# Sixteen-helix-face notes aside: a minibinder against a haloarchaeal PD(D/E)XK domain

The surface this binder covers is formed by a helix near the target's N-terminus, the strand that follows it, and a loop from further along the chain. The target is a PD(D/E)XK endonuclease domain-containing protein from Haloarculaceae, and the sequence here may be just one domain of it. The binder is a 63-residue minibinder with three helices.

Target sequence: MGRNQGHVDGELAEFAVAAALVSNGCRVSYTHGEYKYDLVADADDELLRVQVKKANRDTDTPWKYRLFTDQYDEGQVDLFAGYIPESGETFYATADEVGSEFRINAKSGEEMNEHNRDLAKLVGEYTFERAVSRLRENELTEGGT

Starting binder: MSKEDREYIEKFMKALVKYKGTPQEEILVDTFQDYFDKNGKSLDAKELRKVSKKAVEKVEAAQ

Co-folded model of the target and the binder:
Amino acid sequence: MGRNQGHVDGELAEFAVAAALVSNGCRVSYTHGEYKYDLVADADDELLRVQVKKANRDTDTPWKYRLFTDQYDEGQVDLFAGYIPESGETFYATADEVGSEFRINAKSGEEMNEHNRDLAKLVGEYTFERAVSRLRENELTEGGT
Amino acid sequence: MSKEDREYIEKFMKALVKYKGTPQEEILVDTFQDYFDKNGKSLDAKELRKVSKKAVEKVEAAQ
Repeated sequence: MGRNQGHVDGELAEFAVAAALVSNGCRVSYTHGEYKYDLVADADDELLRVQVKKANRDTDTPWKYRLFTDQYDEGQVDLFAGYIPESGETFYATADEVGSEFRINAKSGEEMNEHNRDLAKLVGEYTFERAVSRLRENELTEGGT
Repeated sequence: MSKEDREYIEKFMKALVKYKGTPQEEILVDTFQDYFDKNGKSLDAKELRKVSKKAVEKVEAAQ
């Protein structure tokens, strides 16, 4: 007898990210219908299209998380927002940064990096403010490609 | 955003972690969903404080 846990998990991630965005100074609106993004974040009168994803924990390394993106989300999303249910952390990446595979370490993994000396991404480096800065920098340098 | 707003929002965020995978998790979701059904689908700090407080109180009362 299953409960509709998949819907609960998705809605929780959306509400958690919405709360985090408001804490970052945004006004947030939810989309209705068949949009590729879940939220619109109003950041200083710039409207950002945000797709919310629950981050999936790596089976072997409990501080590593991954975003799985749908190829149909590209081009219609400004930011992906990841929610880590085990810690409550949120992180934000531009659509260009996510690509086909995006791996990131929760804060708990920061102290564990001695054994993983690769250039690991850390949630502390993927804050909303920094992601918006990277998005705006890309727009200024690329001019829309 | 006020100190009081931050405290209630933090309580809600902590409750999401605490009640992960329990029946109380649905109470948190249902409270937010009911709020948006009645009040529209936008959110600022004062609205978030109200719904966060309500969600936390409902979960605590259900124990």

Nothing here comes from the bench: the structures and all effects on binding are a model's predictions. Each variant is built on the best design so far, the working design, and compared with it.

## 1. Q33K

Q33K outperforms the starting design in silico. Q33, on the binder's second helix, only grazes target E11 and F15. K33 forms a salt bridge with E11 and rests against F15. Lysine probably suits this spot because its charged tip can pair with the acid while its hydrocarbon stem lies along the ring. This variant becomes the working design.

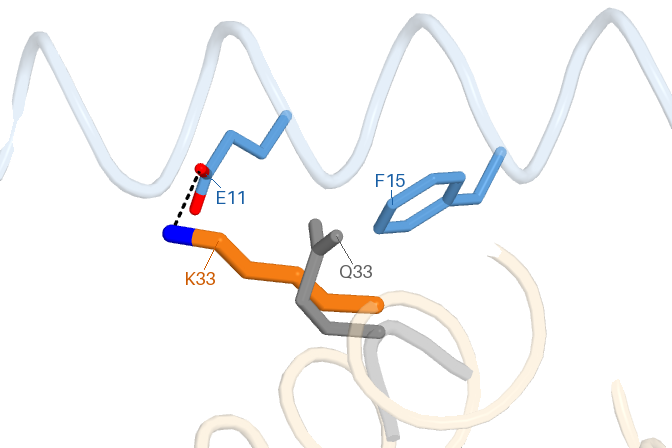
Q33K beside target E11 and F15, with the old side chain in gray, the new one in orange and target residues in blue. These views use one predicted model apiece and draw its polar contacts as dashes; the description keeps to bonds found in a majority of the models.

## 2. K20Y

With K20Y, the binder outperforms the working design in silico. K20, in the loop after the first helix, lies against target P85 and E86 and forms a salt bridge with E86. Y20 gives up that bridge, keeps touching both residues and also reaches target L12. Elsewhere, binder E26 loses its salt bridge with target R3. In this setting, a ring covering proline and leucine may be worth more than an exposed charge pair. Y20 is carried forward.

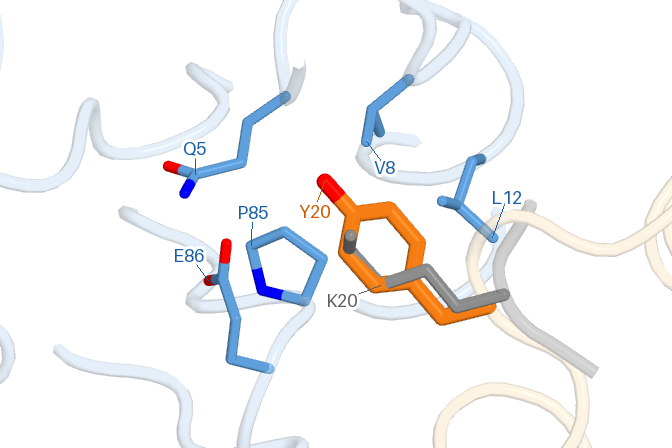
K20Y with target Q5, V8, L12, P85 and E86.

## 3. Y20K + A45I

Y20K + A45I underperforms in silico by a wide margin. Restoring lysine recovers the salt bridge with target E86 but loses the contact with L12. In the third helix, A45 hardly meets target V22, whereas I45 sits against it. Binder E25 gains a hydrogen bond to target Q5 and binder K41 meets target H32, but binder K33 now lies near the like charge of target R3.

Undoing the previous gain may cost something, and a branched side chain may fit poorly at 45, but this pair cannot apportion the loss. Neither change is kept.

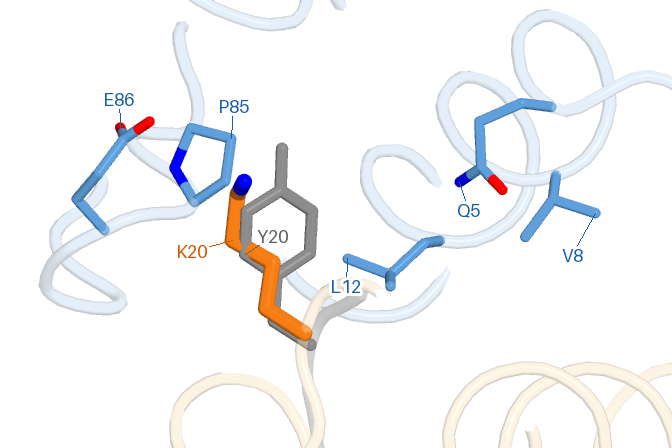
Y20K with target Q5, V8, L12, P85 and E86.

## 4. M13Q + V29F

In silico, M13Q + V29F outperforms the working design. M13, on the first helix, rests on target A16, while Q13 only brushes A19, A20 and S23. On the second helix, V29 contacts target E11, L12 and F15, and F29 extends that footprint to R3 and V8. Meanwhile, binder L16 and Y20 lose touch with target L12, and binder K33 with target F15.

Fuller coverage of the target helix by a larger hydrophobic side chain is a plausible explanation, though neither change is tested alone here. Both join the working design.

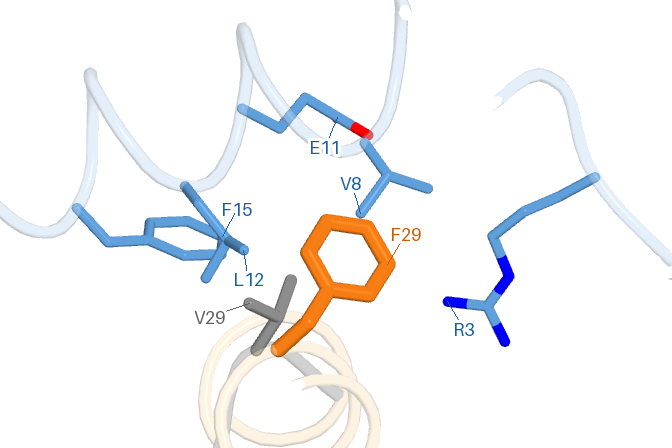
V29F with target R3, V8, E11, L12 and F15.

## 5. E26K + K33L

This pair, E26K + K33L, underperforms in silico. Both positions are on the second helix, and in the working design both form salt bridges: E26 with target R3, and K33 with target E11. K26 only skims R3, which shares its charge, and L33 makes glancing contact with R3 and F15. Binder L16 regains target L12. The lost charge pairing is the likely cost, although the share of each change is unknown. The working design stays as it is.

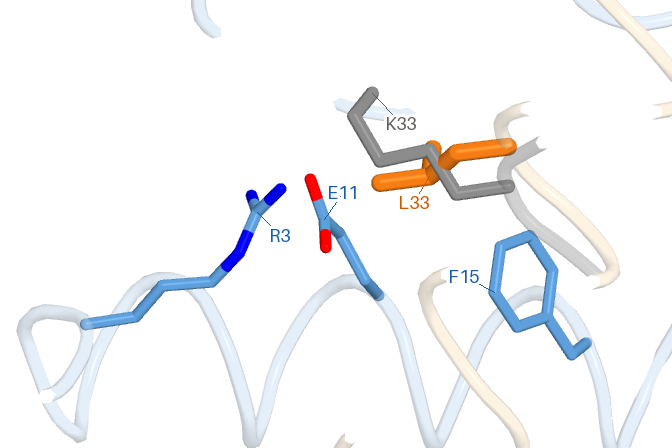
K33L with target R3, E11 and F15.

## 6. L28I + L48A

The variant carrying L28I + L48A outperforms the working design in silico. L28, on the second helix, has no consistent target contact, and I28 just brushes target L12. On the third helix, L48 touches target A19 and V22, while A48 keeps only V22.

The new contacts appear elsewhere: binder I9 settles on target A19, and binder F12 and K33 on target F15. Trimming position 48 may let the first helix sit closer, but the isoleucine could contribute too. Both changes are carried forward.

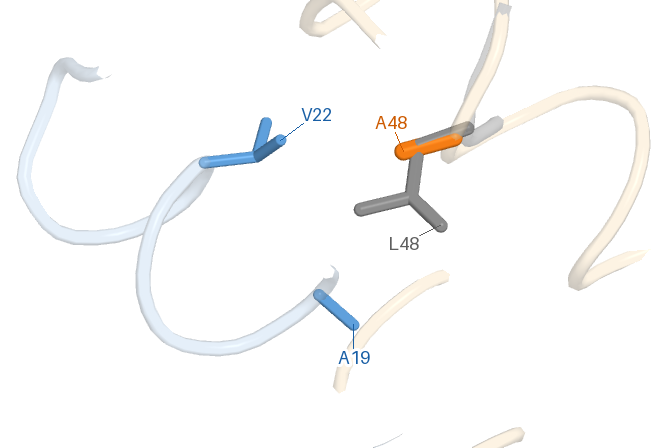
L48A with target A19 and V22.

## 7. L16Y

L16Y underperforms heavily in silico. Binder L16, on the first helix, sits against target A16. Y16 keeps that contact and adds target L12 and Y83, and binder L43 gains target A18 and V22. However, binder F12 and K33 both come off target F15, and K33 loses its salt bridge with E11. The ring seems too bulky for this spot, making contacts of its own while shifting other parts of the interface. L16 stays.

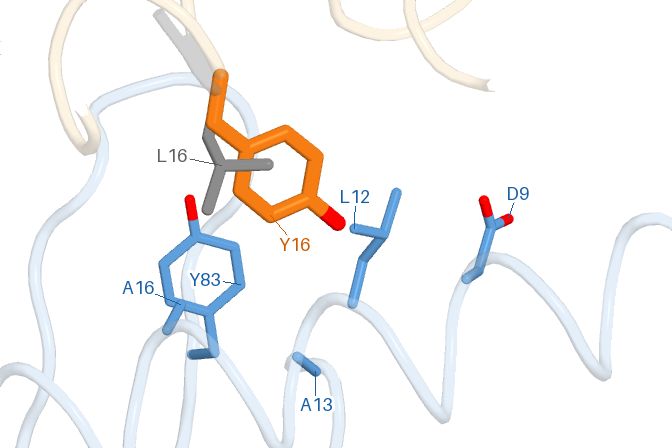
L16Y with target D9, L12, A13, A16 and Y83.

## 8. E25W

In silico, E25W underperforms the working design by a long way. E25, on the second helix, touches target L12 and sits near the like charge of D9. W25 removes that repulsion and lies across V8, D9 and L12, while binder L43 again picks up target A18 and V22.

Binder K33, though, loses both the E11 salt bridge and its contact with F15. A large indole may displace the second helix enough to outweigh any local benefit. The change is dropped.

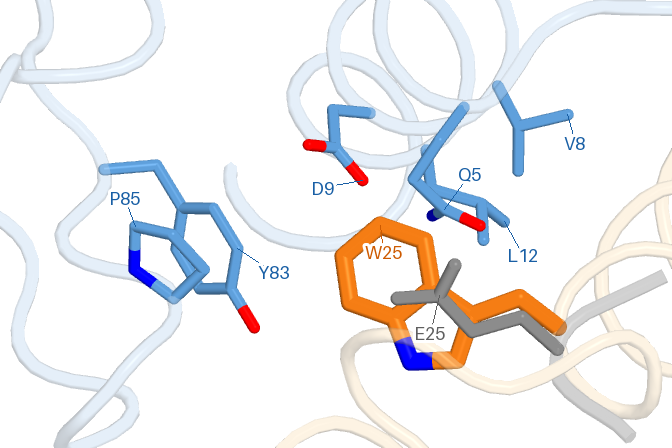
E25W with target Q5, V8, D9, L12, Y83 and P85.

## 9. M1R + A48K

M1R + A48K underperforms severely in silico. In the working design, the binder's N-terminal M1 rests on target S23, and A48 on target V22. The model cannot place the variant with confidence, so there are no new contacts to interpret. A long, charged lysine beside a valine could be a poor fit, but the arginine could also be responsible. Neither is adopted.

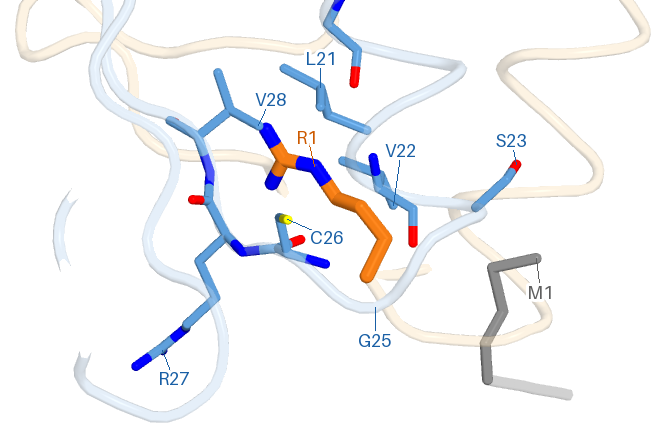
M1R, with the variant overlaid on the earlier design's pose, near target V22, S23, C26 and R27.

## 10. K41R

K41R performs about level with the working design in silico. K41, in the loop between the second and third helices, lies against target Y30, and their backbones share a hydrogen bond. R41 preserves both interactions and adds a hydrogen bond to the backbone of target T31, with no clear benefit. Main-chain pairing and a long side chain against the tyrosine may be what matters, and either residue supplies those. K41 is retained.

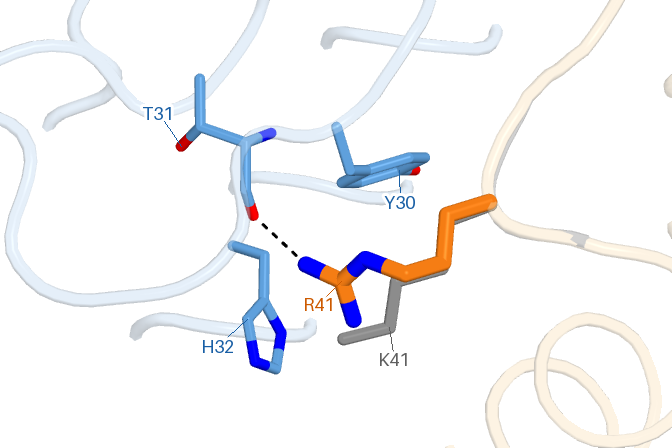
K41R with target Y30, T31 and H32.

## 11. E26Q + I28F

There is little to choose in silico between E26Q + I28F and the working design. By this stage E26 has no persistent target contact, and Q26 merely grazes target V8. I28 brushes target L12, and F28 brushes L12 and F15. Binder F29 trades target L12 and F15 for H7, and binder K33 loses F15. These second-helix positions seem peripheral enough to tolerate the pair, although opposing effects could be cancelling. Neither change is carried forward.

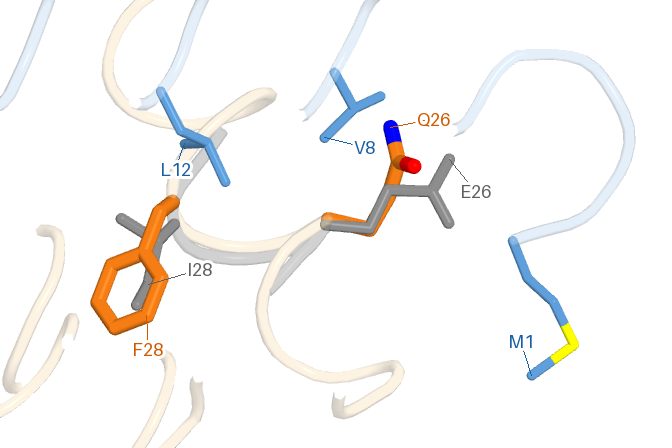
E26Q + I28F with target M1, V8 and L12.

## 12. L16E + F32K

With L16E + F32K, the binder underperforms drastically in silico. Binder L16 normally contacts target A16, and F32, on the second helix, contacts target F15. The variant has no reliably predicted binding arrangement. Both changes put a charge against a nonpolar surface, where shedding water would probably be costly, but their separate effects are unknown. Both are discarded.

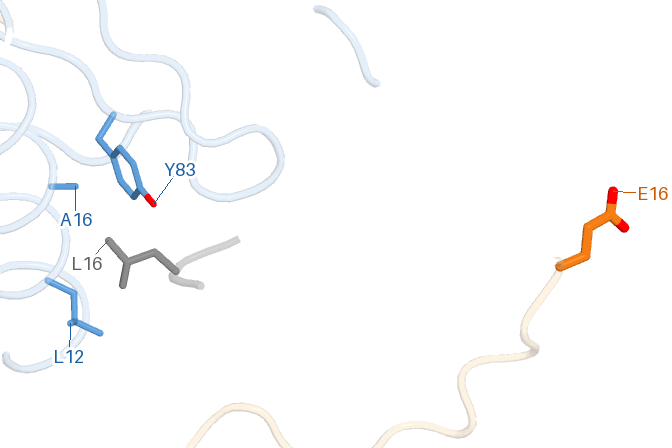
L16E, with the variant overlaid on the earlier design's pose, near target L12, A16 and Y83.

## 13. L16F

L16F underperforms markedly in silico. Like the tyrosine in variant 7, F16 extends the leucine's contact with target A16 to L12 and Y83, and binder L43 gains target A18 and V22. Binder F12 loses target F15, binder F29 loses target V8, and the salt bridge from binder K33 to target E11 disappears. Phenylalanine lacks tyrosine's hydroxyl, so the similar result points to the ring's size or shape as the problem. The leucine stays.

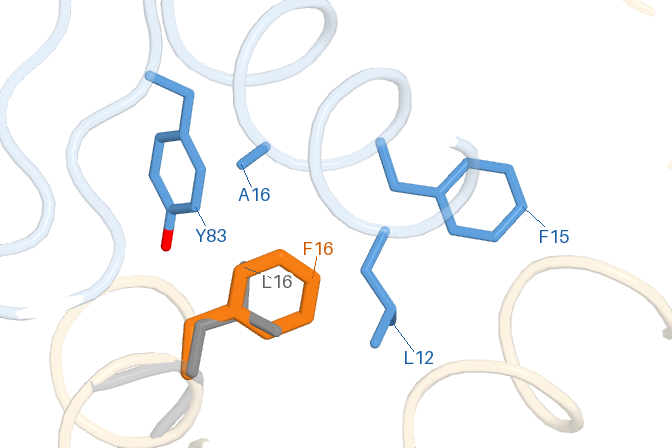
L16F with target L12, F15, A16 and Y83.

## 14. Y20K

Y20K on its own roughly matches the working design in silico. Y20 now touches only target P85 and E86. K20 keeps P85 and forms a salt bridge with E86, and binder L43 gains target A18.

Tyrosine's advantage in variant 2 may have depended on reaching target L12, a contact lost in variant 4. This result also casts suspicion on A45I in variant 3, though the different background prevents a firm conclusion. Y20 remains.

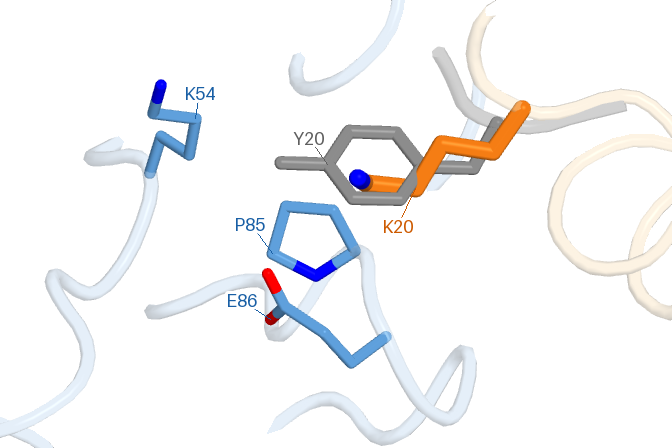
Y20K with target K54, P85 and E86.

## 15. D44Y

In silico, D44Y underperforms by a large margin. D44 lies in the loop just before the third helix. It forms a salt bridge with target R27 in the starting design, but only lightly touches V22 and R27 in the working design. With Y44, the model finds no dependable placement for the binder.

Such light contacts do not explain so large a loss. Aspartate often caps the start of a helix, so its role may be to shape the binder, or the ring may simply lack room. D44 is kept.

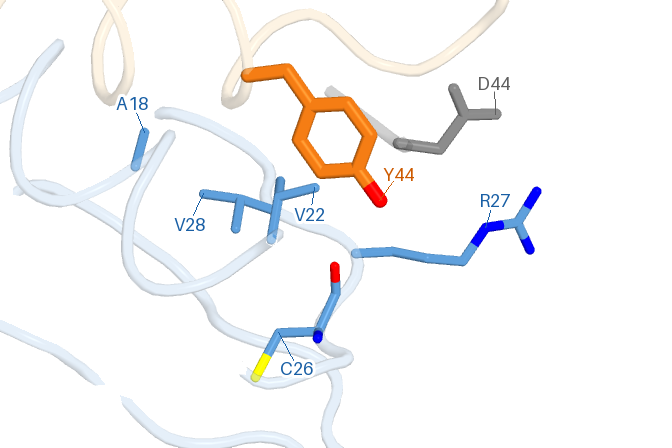
D44Y, with the variant overlaid on the earlier design's pose, near target A18, V22, C26, R27 and V28.

## 16. F29L

F29L comes out about even with the working design in silico. F29 covers target V8, E11, L12 and F15, and L29 covers the same residues plus R3. Binder I28 now rests on target L12, while binder K33 loses target F15. The position appears to need hydrophobic reach without requiring an aromatic ring. F29 is retained.

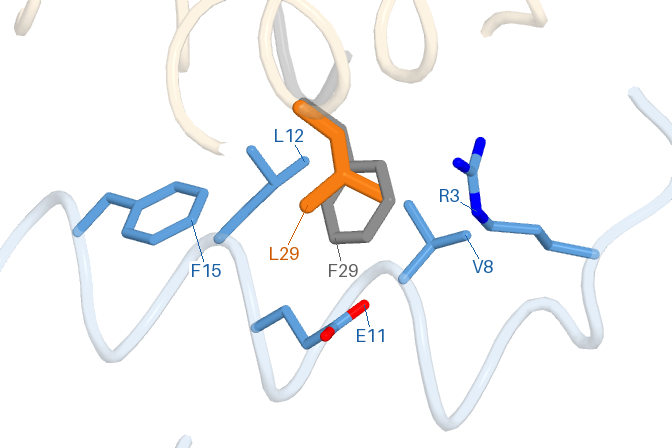
F29L with target R3, V8, E11, L12 and F15.

## The best design

The overall best is variant 6, which carries M13Q + K20Y + L28I + V29F + Q33K + L48A. It far outperforms the starting design in silico, and its interface is predicted with confidence.

Final binder: MSKEDREYIEKFQKALVKYYGTPQEEIIFDTFKDYFDKNGKSLDAKEARKVSKKAVEKVEAAQ

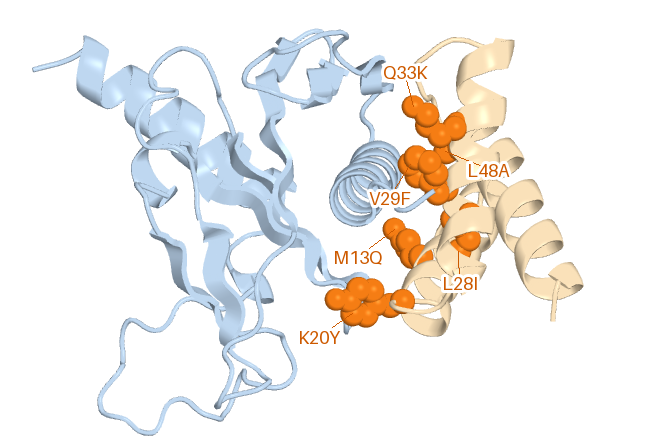
The whole final complex, with the target in pale blue, the binder in pale orange and the side chains that differ from the start as orange spheres.

## What this target wants from a binder

The predictions favor close hydrophobic coverage of the target helix from V8 to V22. Binder F12, F32 and F36 gather around target F15, and binder I9 meets target A19, although none of these is varied alone. At binder position 29, phenylalanine and leucine serve about equally. At 16, opposite target A16, leucine is preferred to either aromatic ring tried.

Beside that patch, the predictions favor lysine at binder position 33, paired with target E11. Several underperforming variants lose this salt bridge, even while gaining other contacts.

At the edges, binder K41 and L43 pair through their backbones with target Y30 and V28, and position 41 also accepts arginine. On the target's P85 and E86 loop, tyrosine and lysine at binder position 20 are comparable in the final background. Alanine at 45 and 48, near target V22, and aspartate at 44 are the best-supported choices, though only 44 is tested in isolation.

The predictions argue against large rings at binder positions 16, 25 and 44. They also argue, from paired changes only, against charges facing the nonpolar patch at 16, 32 or 48. Extra contacts are a poor guide on this surface when they come at the expense of the fit around target E11 and F15.